# Shaping a nanobody against a fungal DRBM domain

The target was a DRBM domain-containing protein from the fungal family Phanerochaetaceae, and the sequence used may represent just one domain. The binder was a nanobody.

Target sequence: MAEPTHWRLQLNNLLQISWGVHSLRWEQSQTGSQHSSPWVAVAFIQNVEWGRGQAHSLGAAKEEAARVAYRALYRHLYHVDP

Starting nanobody: QVQLQESGGGLVQAGGSLRLSCAASGSTFGINIMGWYRQAPGKEREFVAAIIRSGGANYADSVKGRFTISRDNAKNTVYLQMNSLKPEDTAVYYCAVLKQRPDAGVYWGQGTQVTVSS

Predicted complex (target, then binder):
Amino acid sequence: MAEPTHWRLQLNNLLQISWGVHSLRWEQSQTGSQHSSPWVAVAFIQNVEWGRGQAHSLGAAKEEAARVAYRALYRHLYHVDP
Amino acid sequence: QVQLQESGGGLVQAGGSLRLSCAASGSTFGINIMGWYRQAPGKEREFVAAIIRSGGANYADSVKGRFTISRDNAKNTVYLQMNSLKPEDTAVYYCAVLKQRPDAGVYWGQGTQVTVSS
Repeated sequence: MAEPTHWRLQLNNLLQISWGVHSLRWEQSQTGSQHSSPWVAVAFIQNVEWGRGQAHSLGAAKEEAARVAYRALYRHLYHVDP
Repeated sequence: QVQLQESGGGLVQAGGSLRLSCAASGSTFGINIMGWYRQAPGKEREFVAAIIRSGGANYADSVKGRFTISRDNAKNTVYLQMNSLKPEDTAVYYCAVLKQRPDAGVYWGQGTQVTVSS
């Protein structure tokens, strides 16, 4: 069964018990109108890029960026994959 | 949903030791990370230590080498062994758990006071 996880929620929760939710900020942009996945989202934690996603909607791009950031932060903190 | 009960706080002289415990009850399936935060008067709450189910642990720099976190998965209990205590360790210590599913969230205890006198 595919995971219907809310990766932004999961990332916020992980940060709440580690570096703090306040350390997270988002940047987003839109690529050219002819791109099938025009939205790019980047998750910065303590001003360093930890995740990046690209999708047809901003929400989907943020979810992918959050998934990447979550997995990277978890491995950084605990030295194993989640 | 998840209830957390801290114990083990108290008054101790500098150089001494205390062991904090936090037992999780209720809907405990899916608890992945258990940990400790502390808050001293007039300061922001700060991370102390956290431990994942398989035993990997992460510590704040200020407590490395003096504090040890551990957990008993069968009892859903996390421990913080605090050695070489200093007056600056004085704070309310809060237990926290991250539950991934069902009902994903971070759950907090009510805290236990640790006071280290010189």

The site combined two largely helical stretches of the target, one running from Leu9 to Ile17 and on into the loop at Ser18, the other bearing Tyr70, Tyr74, Leu77 and Tyr78. Residues are numbered sequentially along each chain, without an antibody numbering scheme.

All structures and binding outcomes here were computed, and none was measured. Each design was built on the best so far, the incumbent, and compared with it. Changes always refer to the nanobody.

## CDR1 and CDR2 at the tyrosine patch

The first design was Ile33Thr/Ile52Val/Asn58Phe/Gly105Val. Ile33 had packed against the target's Ile17 and Tyr78, Ile52 against Tyr74 and Tyr78, and Asn58 against Leu77 and Tyr78, while Gly105 grazed Asn13. With these changes included, the binder was predicted to underperform the incumbent by far. No reliable pose emerged. Shrinking both isoleucines may have left the tyrosines poorly covered, but no single change could be blamed.

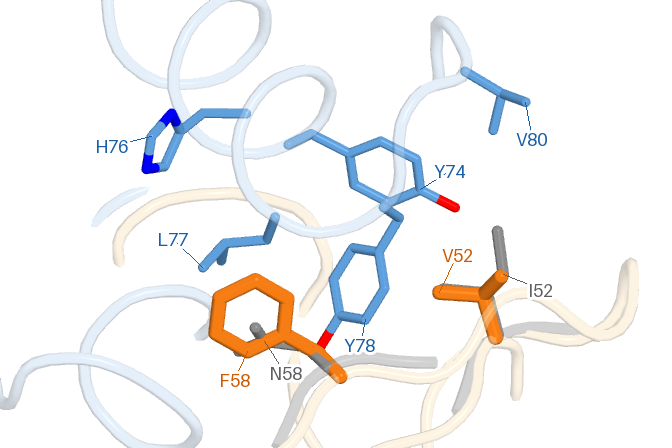
Asn58Phe and Ile52Val, overlaid on the earlier pose near the target's Tyr74, Leu77 and Tyr78, with old side chains gray, new ones orange and target residues blue. Only one of the repeated predictions is pictured each time, with dashes for its possible hydrogen bonds; the text goes by what most predictions agree on, which may be fewer bonds.

Asn58Arg/Ala104Pro altered the CDR2 asparagine lying against Leu77 and Tyr78, and a CDR3 alanine that brushed Leu9 and Asn13. Once both were in the sequence, predicted affinity was higher, and this design became the incumbent. Arg58 kept the old packing, reached Ser18, and hydrogen-bonded to Tyr78 and the Ile17 backbone. Pro104 packed on Leu9, and the binder's Asn32 and Ile33 gained contact with Tyr74. Arginine's long stem and polar tip plausibly suited a spot bridging both target stretches, although proline may have contributed.

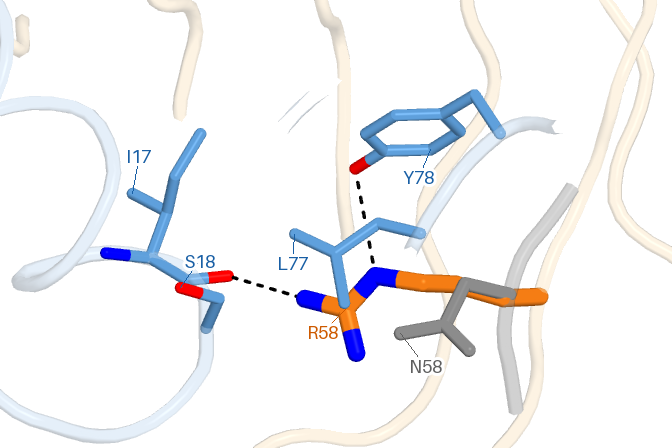
Asn58Arg beside the target's Ile17, Ser18, Leu77 and Tyr78.

In Asn32Asp/Gly56Asn, the outgoing asparagine had packed against and hydrogen-bonded to Tyr74, whereas the glycine had hardly reached Tyr78. Against the incumbent, predicted binding was stronger, and both changes were carried forward. Asp32 preserved the Tyr74 contacts, and Asn56 added a hydrogen bond to the Tyr78 backbone. Either that bond or a carboxylate's strength as an acceptor could explain the gain.

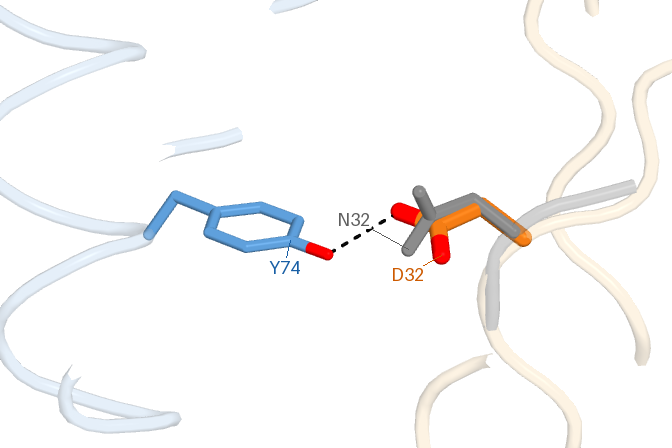
Asn32Asp beside the target's Tyr74.

## CDR3 along the first helix, CDR2 along the second

Ala96Leu/Arg101Pro replaced two CDR3 residues with only glancing contacts, Ala96 with the target's Ile17 and Arg101 with Met1, Ala2 and Pro4. Predicted binding stayed about level, and the incumbent remained. Leu96 packed on Ile17 and Pro101 on Gln10. However, the binder's Leu98 left Leu14, Trp108 lost its hydrogen bond to Gln16, and Tyr37 traded a bond to the Ile17 backbone for one to the Gln16 backbone. Gains and losses apparently cancelled.

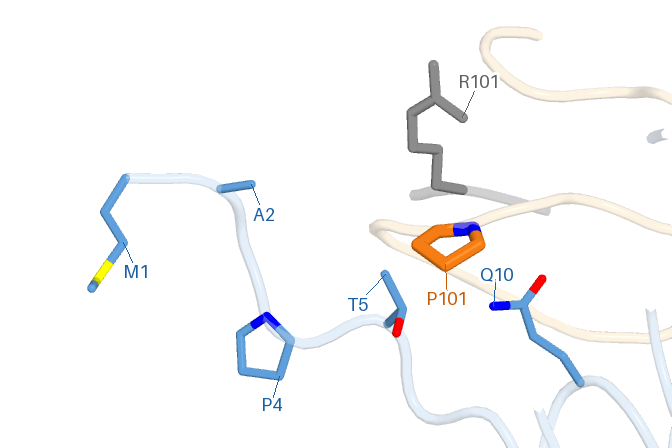
Arg101Pro with the target's Met1, Ala2, Pro4 and Gln10.

Ile52Phe/Arg58Trp put aromatic rings in place of the isoleucine on Tyr74 and Tyr78 and the arginine spanning Ile17, Ser18, Leu77 and Tyr78. Carrying this pair, the binder was expected to fall far behind the incumbent. It could not be placed with confidence. The rings may have crowded the tyrosines, and tryptophan could hardly reproduce arginine's hydrogen bonding.

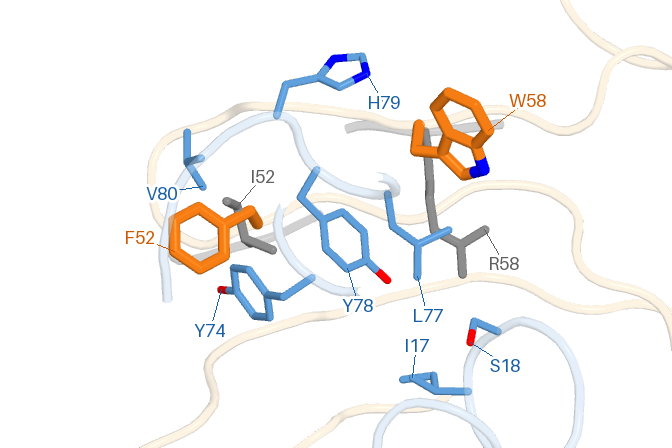
Arg58Trp and Ile52Phe near the target's Ile17, Ser18, Tyr74, Leu77 and Tyr78.

Ile52Leu/Val106Ser changed the same isoleucine, together with a CDR3 valine resting on Asn13, Gln16 and Ile17. With both in place, computed affinity was much lower. Leu52 still met both tyrosines. Ser106 hydrogen-bonded to Gln16 but left Ile17, and Arg58 lost its hydrogen bonds and its Ser18 contact. A new polar bond seemingly could not repay the lost nonpolar cover and the disturbance to CDR2.

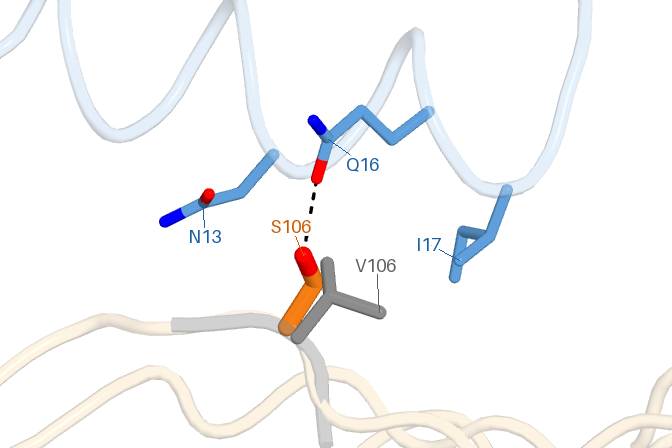
Val106Ser beside the target's Asn13, Gln16 and Ile17.

Asn56Tyr/Val106Thr exchanged the asparagine bonded to the Tyr78 backbone and, again, the valine on Asn13, Gln16 and Ile17. Beside the incumbent, this design was modelled as far weaker. Tyr56 packed on Tyr78 and His79, bonding to His79 instead. Thr106 bonded to the Asn13 backbone but left Ile17, while Ile52 lost Tyr74 and Arg58 lost Ser18. Since threonine is nearly valine's shape, polarity may have been the problem, though the bulky tyrosine could also have shifted CDR2.

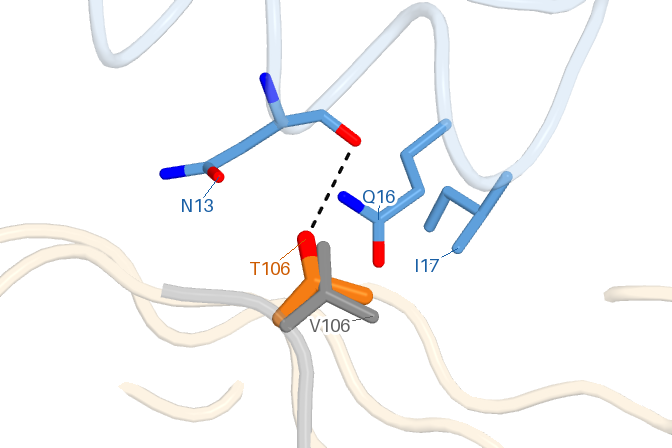
Val106Thr beside the target's Asn13, Gln16 and Ile17.

Ile52Val/Gly105Phe trimmed the side chain on Tyr74 and Tyr78 and enlarged the glycine that skimmed Asn13. Given these changes, predicted binding held roughly steady, and neither was kept. Val52 retained both tyrosine contacts, and Phe105 still scarcely met the target, although Pro104 picked up His6 and Gln10. Valine thus seemed adequate at 52 in this setting, and position 105 appeared to lie outside the main interface.

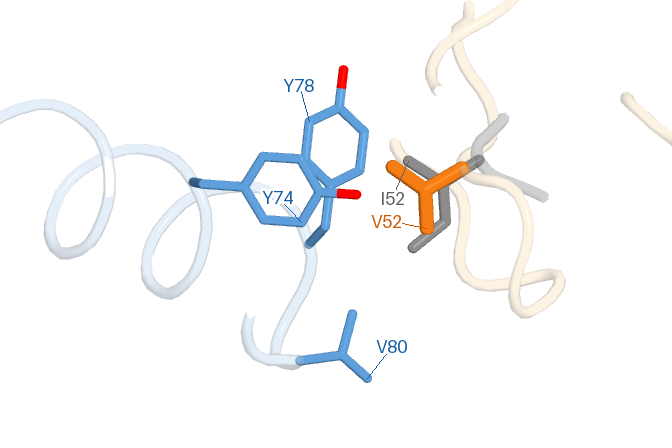
Ile52Val with the target's Tyr74, Tyr78 and Val80.

Arg58Met/Gly105Asp replaced the arginine bonded to Tyr78 and the Ile17 backbone, along with that peripheral glycine. So long as both were present, the binder was predicted to trail the incumbent. Met58 still packed on Ser18, Leu77 and Tyr78 but made neither hydrogen bond, and Asp105 remained marginal. This suggested that arginine's polar tip mattered beyond its packing, though a cost from the new negative charge could not be excluded.

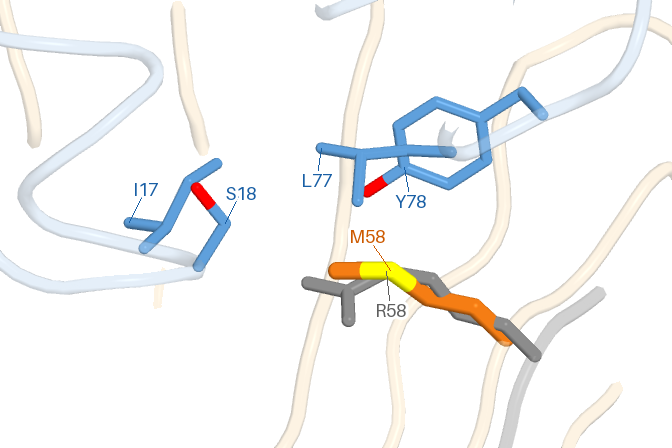
Arg58Met beside the target's Ile17, Ser18, Leu77 and Tyr78.

## Around Ile17 and Gln10

Next came Ile33Leu/Leu98Gln/Arg101Lys/Pro104Leu. Ile33 had touched the target's Ile17, Tyr74 and Tyr78, and Leu98 had touched Asn13, Leu14 and Ile17. Arg101 lay loosely by the N-terminus and Pro104 on Leu9. Once these changes were made, expected affinity was far lower, with no dependable pose. Reshaping one neighbor of Ile17 while making another polar probably disturbed the nonpolar center.

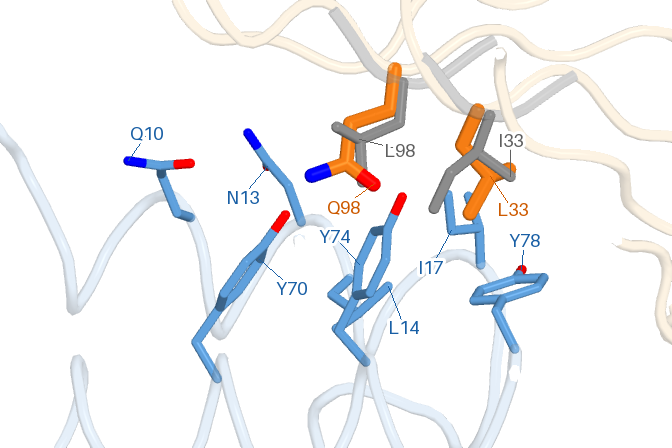
Leu98Gln and Ile33Leu near the target's Asn13, Leu14, Ile17, Tyr74 and Tyr78.

Asp32Asn/Arg58Asn/Gln100Glu/Pro104Ala restored three starting residues, where the incumbent contacted Tyr74, the region from Ile17 to Tyr78, and Leu9. It also charged Gln100, which had hydrogen-bonded to Tyr70 and, through its own backbone, to Gln10. Relative to the incumbent, predicted binding was weaker. Asn32 kept its bond to Tyr74 but not its packing, Asn58 touched only Tyr78, and Glu100 and Ala104 made little contact. The loss of anchoring was widespread, so no one change stood out as the cause.

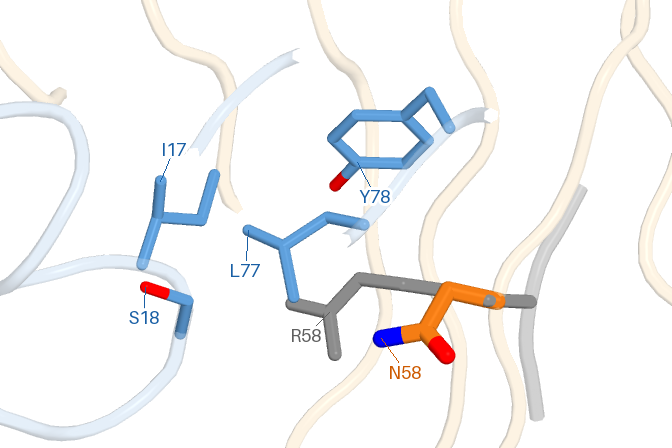
Arg58Asn beside the target's Ile17, Ser18, Leu77 and Tyr78.

Ala96Glu/Gln100Ile changed the alanine at the fringe of Ile17 and the glutamine bonded to Gln10 and Tyr70. Given this pair, computed binding dropped steeply, and the pose was uncertain. Burying a carboxylate beside nonpolar Ile17 would be costly, and isoleucine's branching might also have constrained the loop.

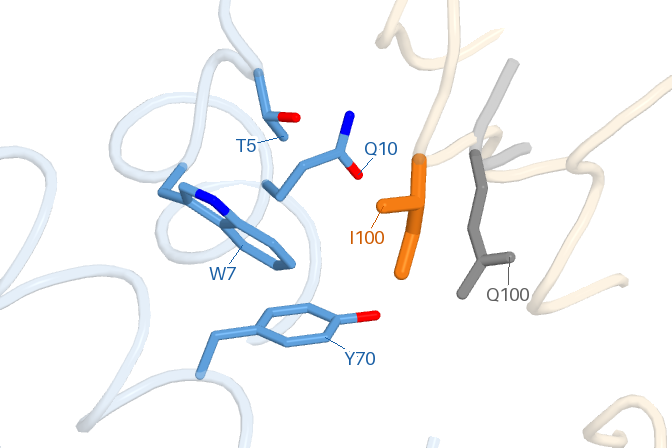
Gln100Ile with the target's Trp7, Gln10 and Tyr70.

Ala96Leu/Gln100Leu/Arg101Pro/Pro104Ala revisited the loose contacts with Ile17 and the N-terminus, while also replacing the glutamine at Gln10 and Tyr70 and the proline on Leu9. With this set included, the binder was predicted to outbind the incumbent, and it took over. Leu96 packed on Ile17, Pro101 on Gln10 and Ala104 on Leu9, while Leu100 only brushed Gln10 and Tyr70. The binder's Tyr37, Leu98 and Trp108 changed contacts just as with Ala96Leu/Arg101Pro.

Because that pair alone had been neutral, the gain apparently required Gln100Leu, Pro104Ala or both. The contacts did not explain it, though relocating the proline may have favored a better loop shape.

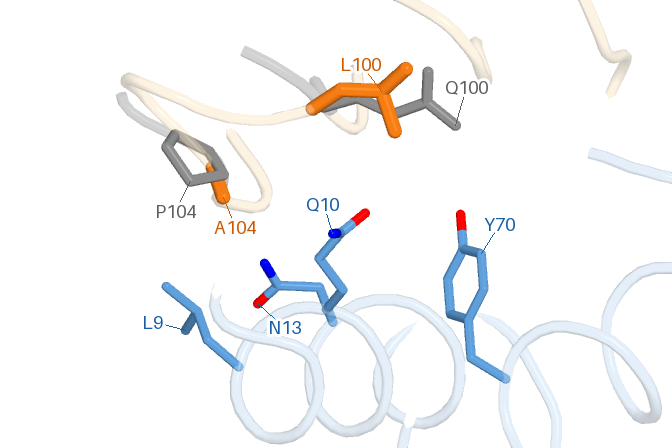
Pro104Ala and Gln100Leu near the target's Leu9, Gln10, Asn13 and Tyr70.

## Across both helices

Ile33Arg/Arg58Asn/Pro101Arg/Ala104Leu altered the isoleucine amid Ile17, Tyr74 and Tyr78, the arginine bonded to the Ile17 backbone, and the residues on Gln10 and Leu9. With all four installed, predicted affinity was much lower. No trustworthy pose was found. A charge in the nonpolar center was one likely liability, and shortening residue 58 another.

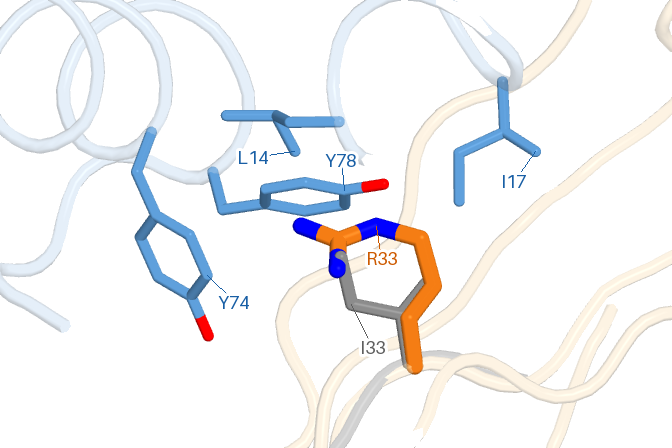
Ile33Arg, overlaid on the earlier pose, among the target's Leu14, Ile17, Tyr74 and Tyr78.

Asp32Glu/Ile33Asp/Asn56Leu/Pro101Ile replaced the hydrogen-bond partners of Tyr74 and the Tyr78 backbone, the central isoleucine, and the proline on Gln10. Set against the incumbent, it was computed to bind far more weakly. Its placement was unresolved. Aspartate would poorly suit Ile33's nonpolar surroundings, and leucine's side chain could not supply Asn56's hydrogen bond.

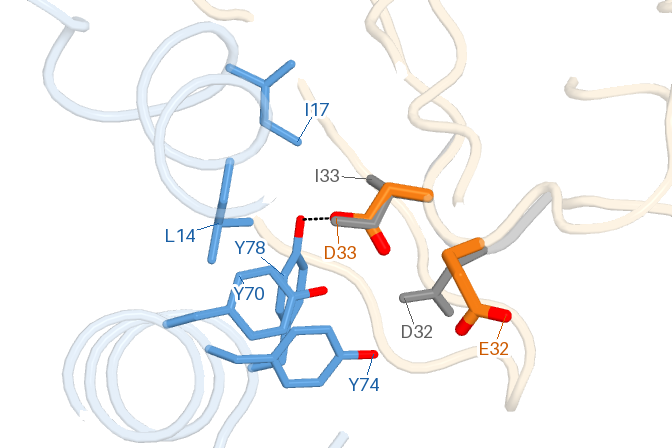
Ile33Asp and Asp32Glu near the target's Ile17, Tyr70, Tyr74 and Tyr78.

In Ala50Phe/Arg58Lys/Pro101Arg/Gly105Ala, the outgoing Ala50 had packed on Tyr78, Arg58 had bridged Ile17 and Tyr78, Pro101 had rested on Gln10, and Gly105 had grazed Asn13. Predicted binding fell sharply, again without a credible pose. Phenylalanine may not have fitted where alanine already reached Tyr78, and lysine keeps arginine's charge but not its bonding geometry.

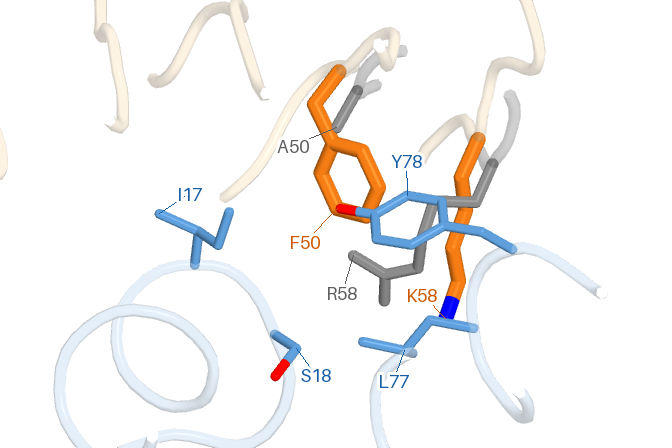
Arg58Lys and Ala50Phe near the target's Ile17, Ser18, Leu77 and Tyr78.

Leu96Phe/Leu98Pro/Pro101Gly/Val106Ile changed the CDR3 side chains surrounding Ile17, of which Leu98 and Val106 also met Asn13, plus the proline on Gln10. Bearing these, the binder was expected to underperform the incumbent badly. Phe96 still packed on Ile17, but Pro98 barely reached it and Ile106 kept only Asn13 and Gln16. Gly101 had no stable contact, and Ala104 left Leu9, though Leu100 gained Gln10. Moving proline and adding flexible glycine probably distorted the loop.

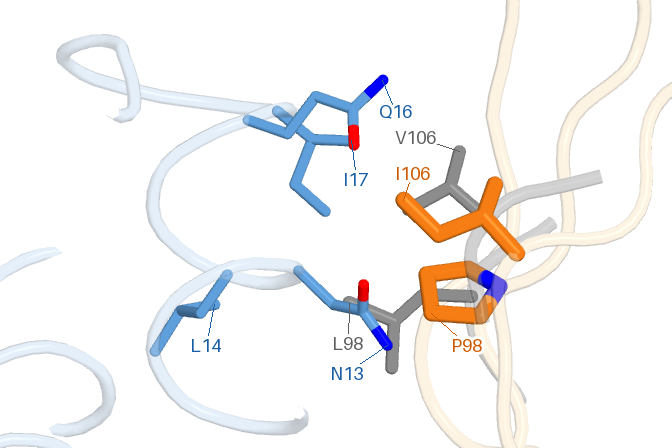
Val106Ile and Leu98Pro near the target's Asn13, Leu14, Gln16 and Ile17.

Arg58Asn/Pro101Arg returned two positions to their starting residues, replacing the arginine bonded to the Ile17 backbone and the proline on Gln10. Once both were restored, modelled affinity was far lower. Asn58 kept Leu77 and Tyr78 but lost Ile17 and Ser18, on which the binder's Phe47 now packed. Arg101 lay on Pro4 instead of Gln10, Ala50 left Tyr78, and Ala104 left Leu9. The binder seemed to have loosened at both ends of the site.

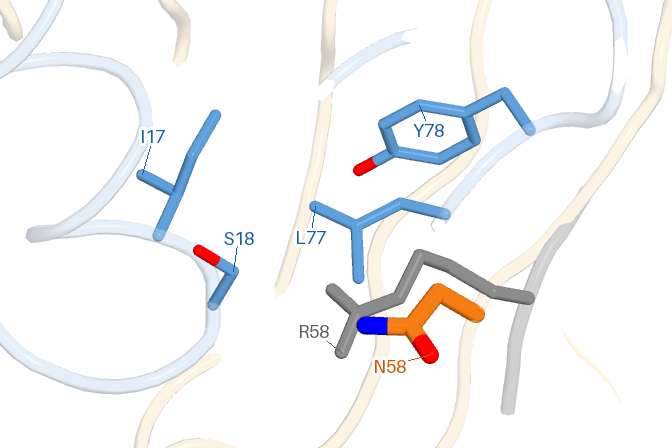
Arg58Asn with the target's Ile17, Ser18, Leu77 and Tyr78.

Asp32Phe/Ile33Phe/Asn56Gln/Pro101Gly changed the CDR1 pair on Tyr74, the asparagine on Tyr78 and the proline on Gln10. Compared with the incumbent, predicted binding was much weaker, and no convincing pose resulted. Adjacent phenylalanines may have overfilled the tyrosine patch, and Phe32 could not replace aspartate's hydrogen bond.

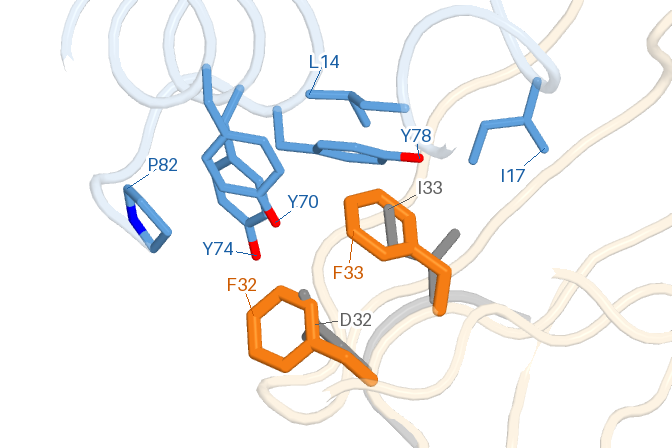
Ile33Phe and Asp32Phe near the target's Ile17, Tyr70, Tyr74 and Tyr78.

## What the site asks of a binder

The best design carried Asn32Asp/Gly56Asn/Asn58Arg/Ala96Leu/Gln100Leu/Arg101Pro relative to the start. It was predicted to bind far better than the starting nanobody, with a confidently modelled interface.

Final nanobody: QVQLQESGGGLVQAGGSLRLSCAASGSTFGIDIMGWYRQAPGKEREFVAAIIRSGNARYADSVKGRFTISRDNAKNTVYLQMNSLKPEDTAVYYCLVLKLPPDAGVYWGQGTQVTVSS

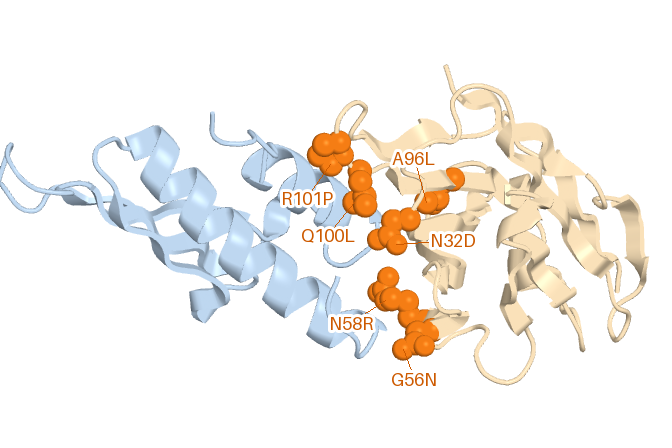
The final complex, with the target pale blue, the binder pale orange and the side chains that differ from the start as orange spheres.

The predictions favored a closely fitted, mostly aliphatic center over the target's Ile17, Tyr74 and Tyr78. The binder's Ile33 touched all three, Leu96, Leu98 and Val106 gathered around Ile17, and Ile52 (or valine) and the small Ala50 met the tyrosine patch.

Around that center, they favored well-placed polar groups: Asp32 for the target's Tyr74, Asn56 for the Tyr78 backbone, framework Tyr37 for the Gln16 backbone, and the long Arg58 for the Ile17 backbone. Along the first helix, the preferred CDR3 placed Pro101 on Gln10 and Ala104 on Leu9, in company with Leu100.

The predictions disfavored designs that replaced Ile33 or Arg58, put polar or charged side chains at 96, 98 or 106, or added aromatic bulk against the tyrosines. Changes were always tested in groups, so these preferences are inferences. Taken together, they favored keeping Ile17 covered and adding hydrogen bonds only where that packing survived.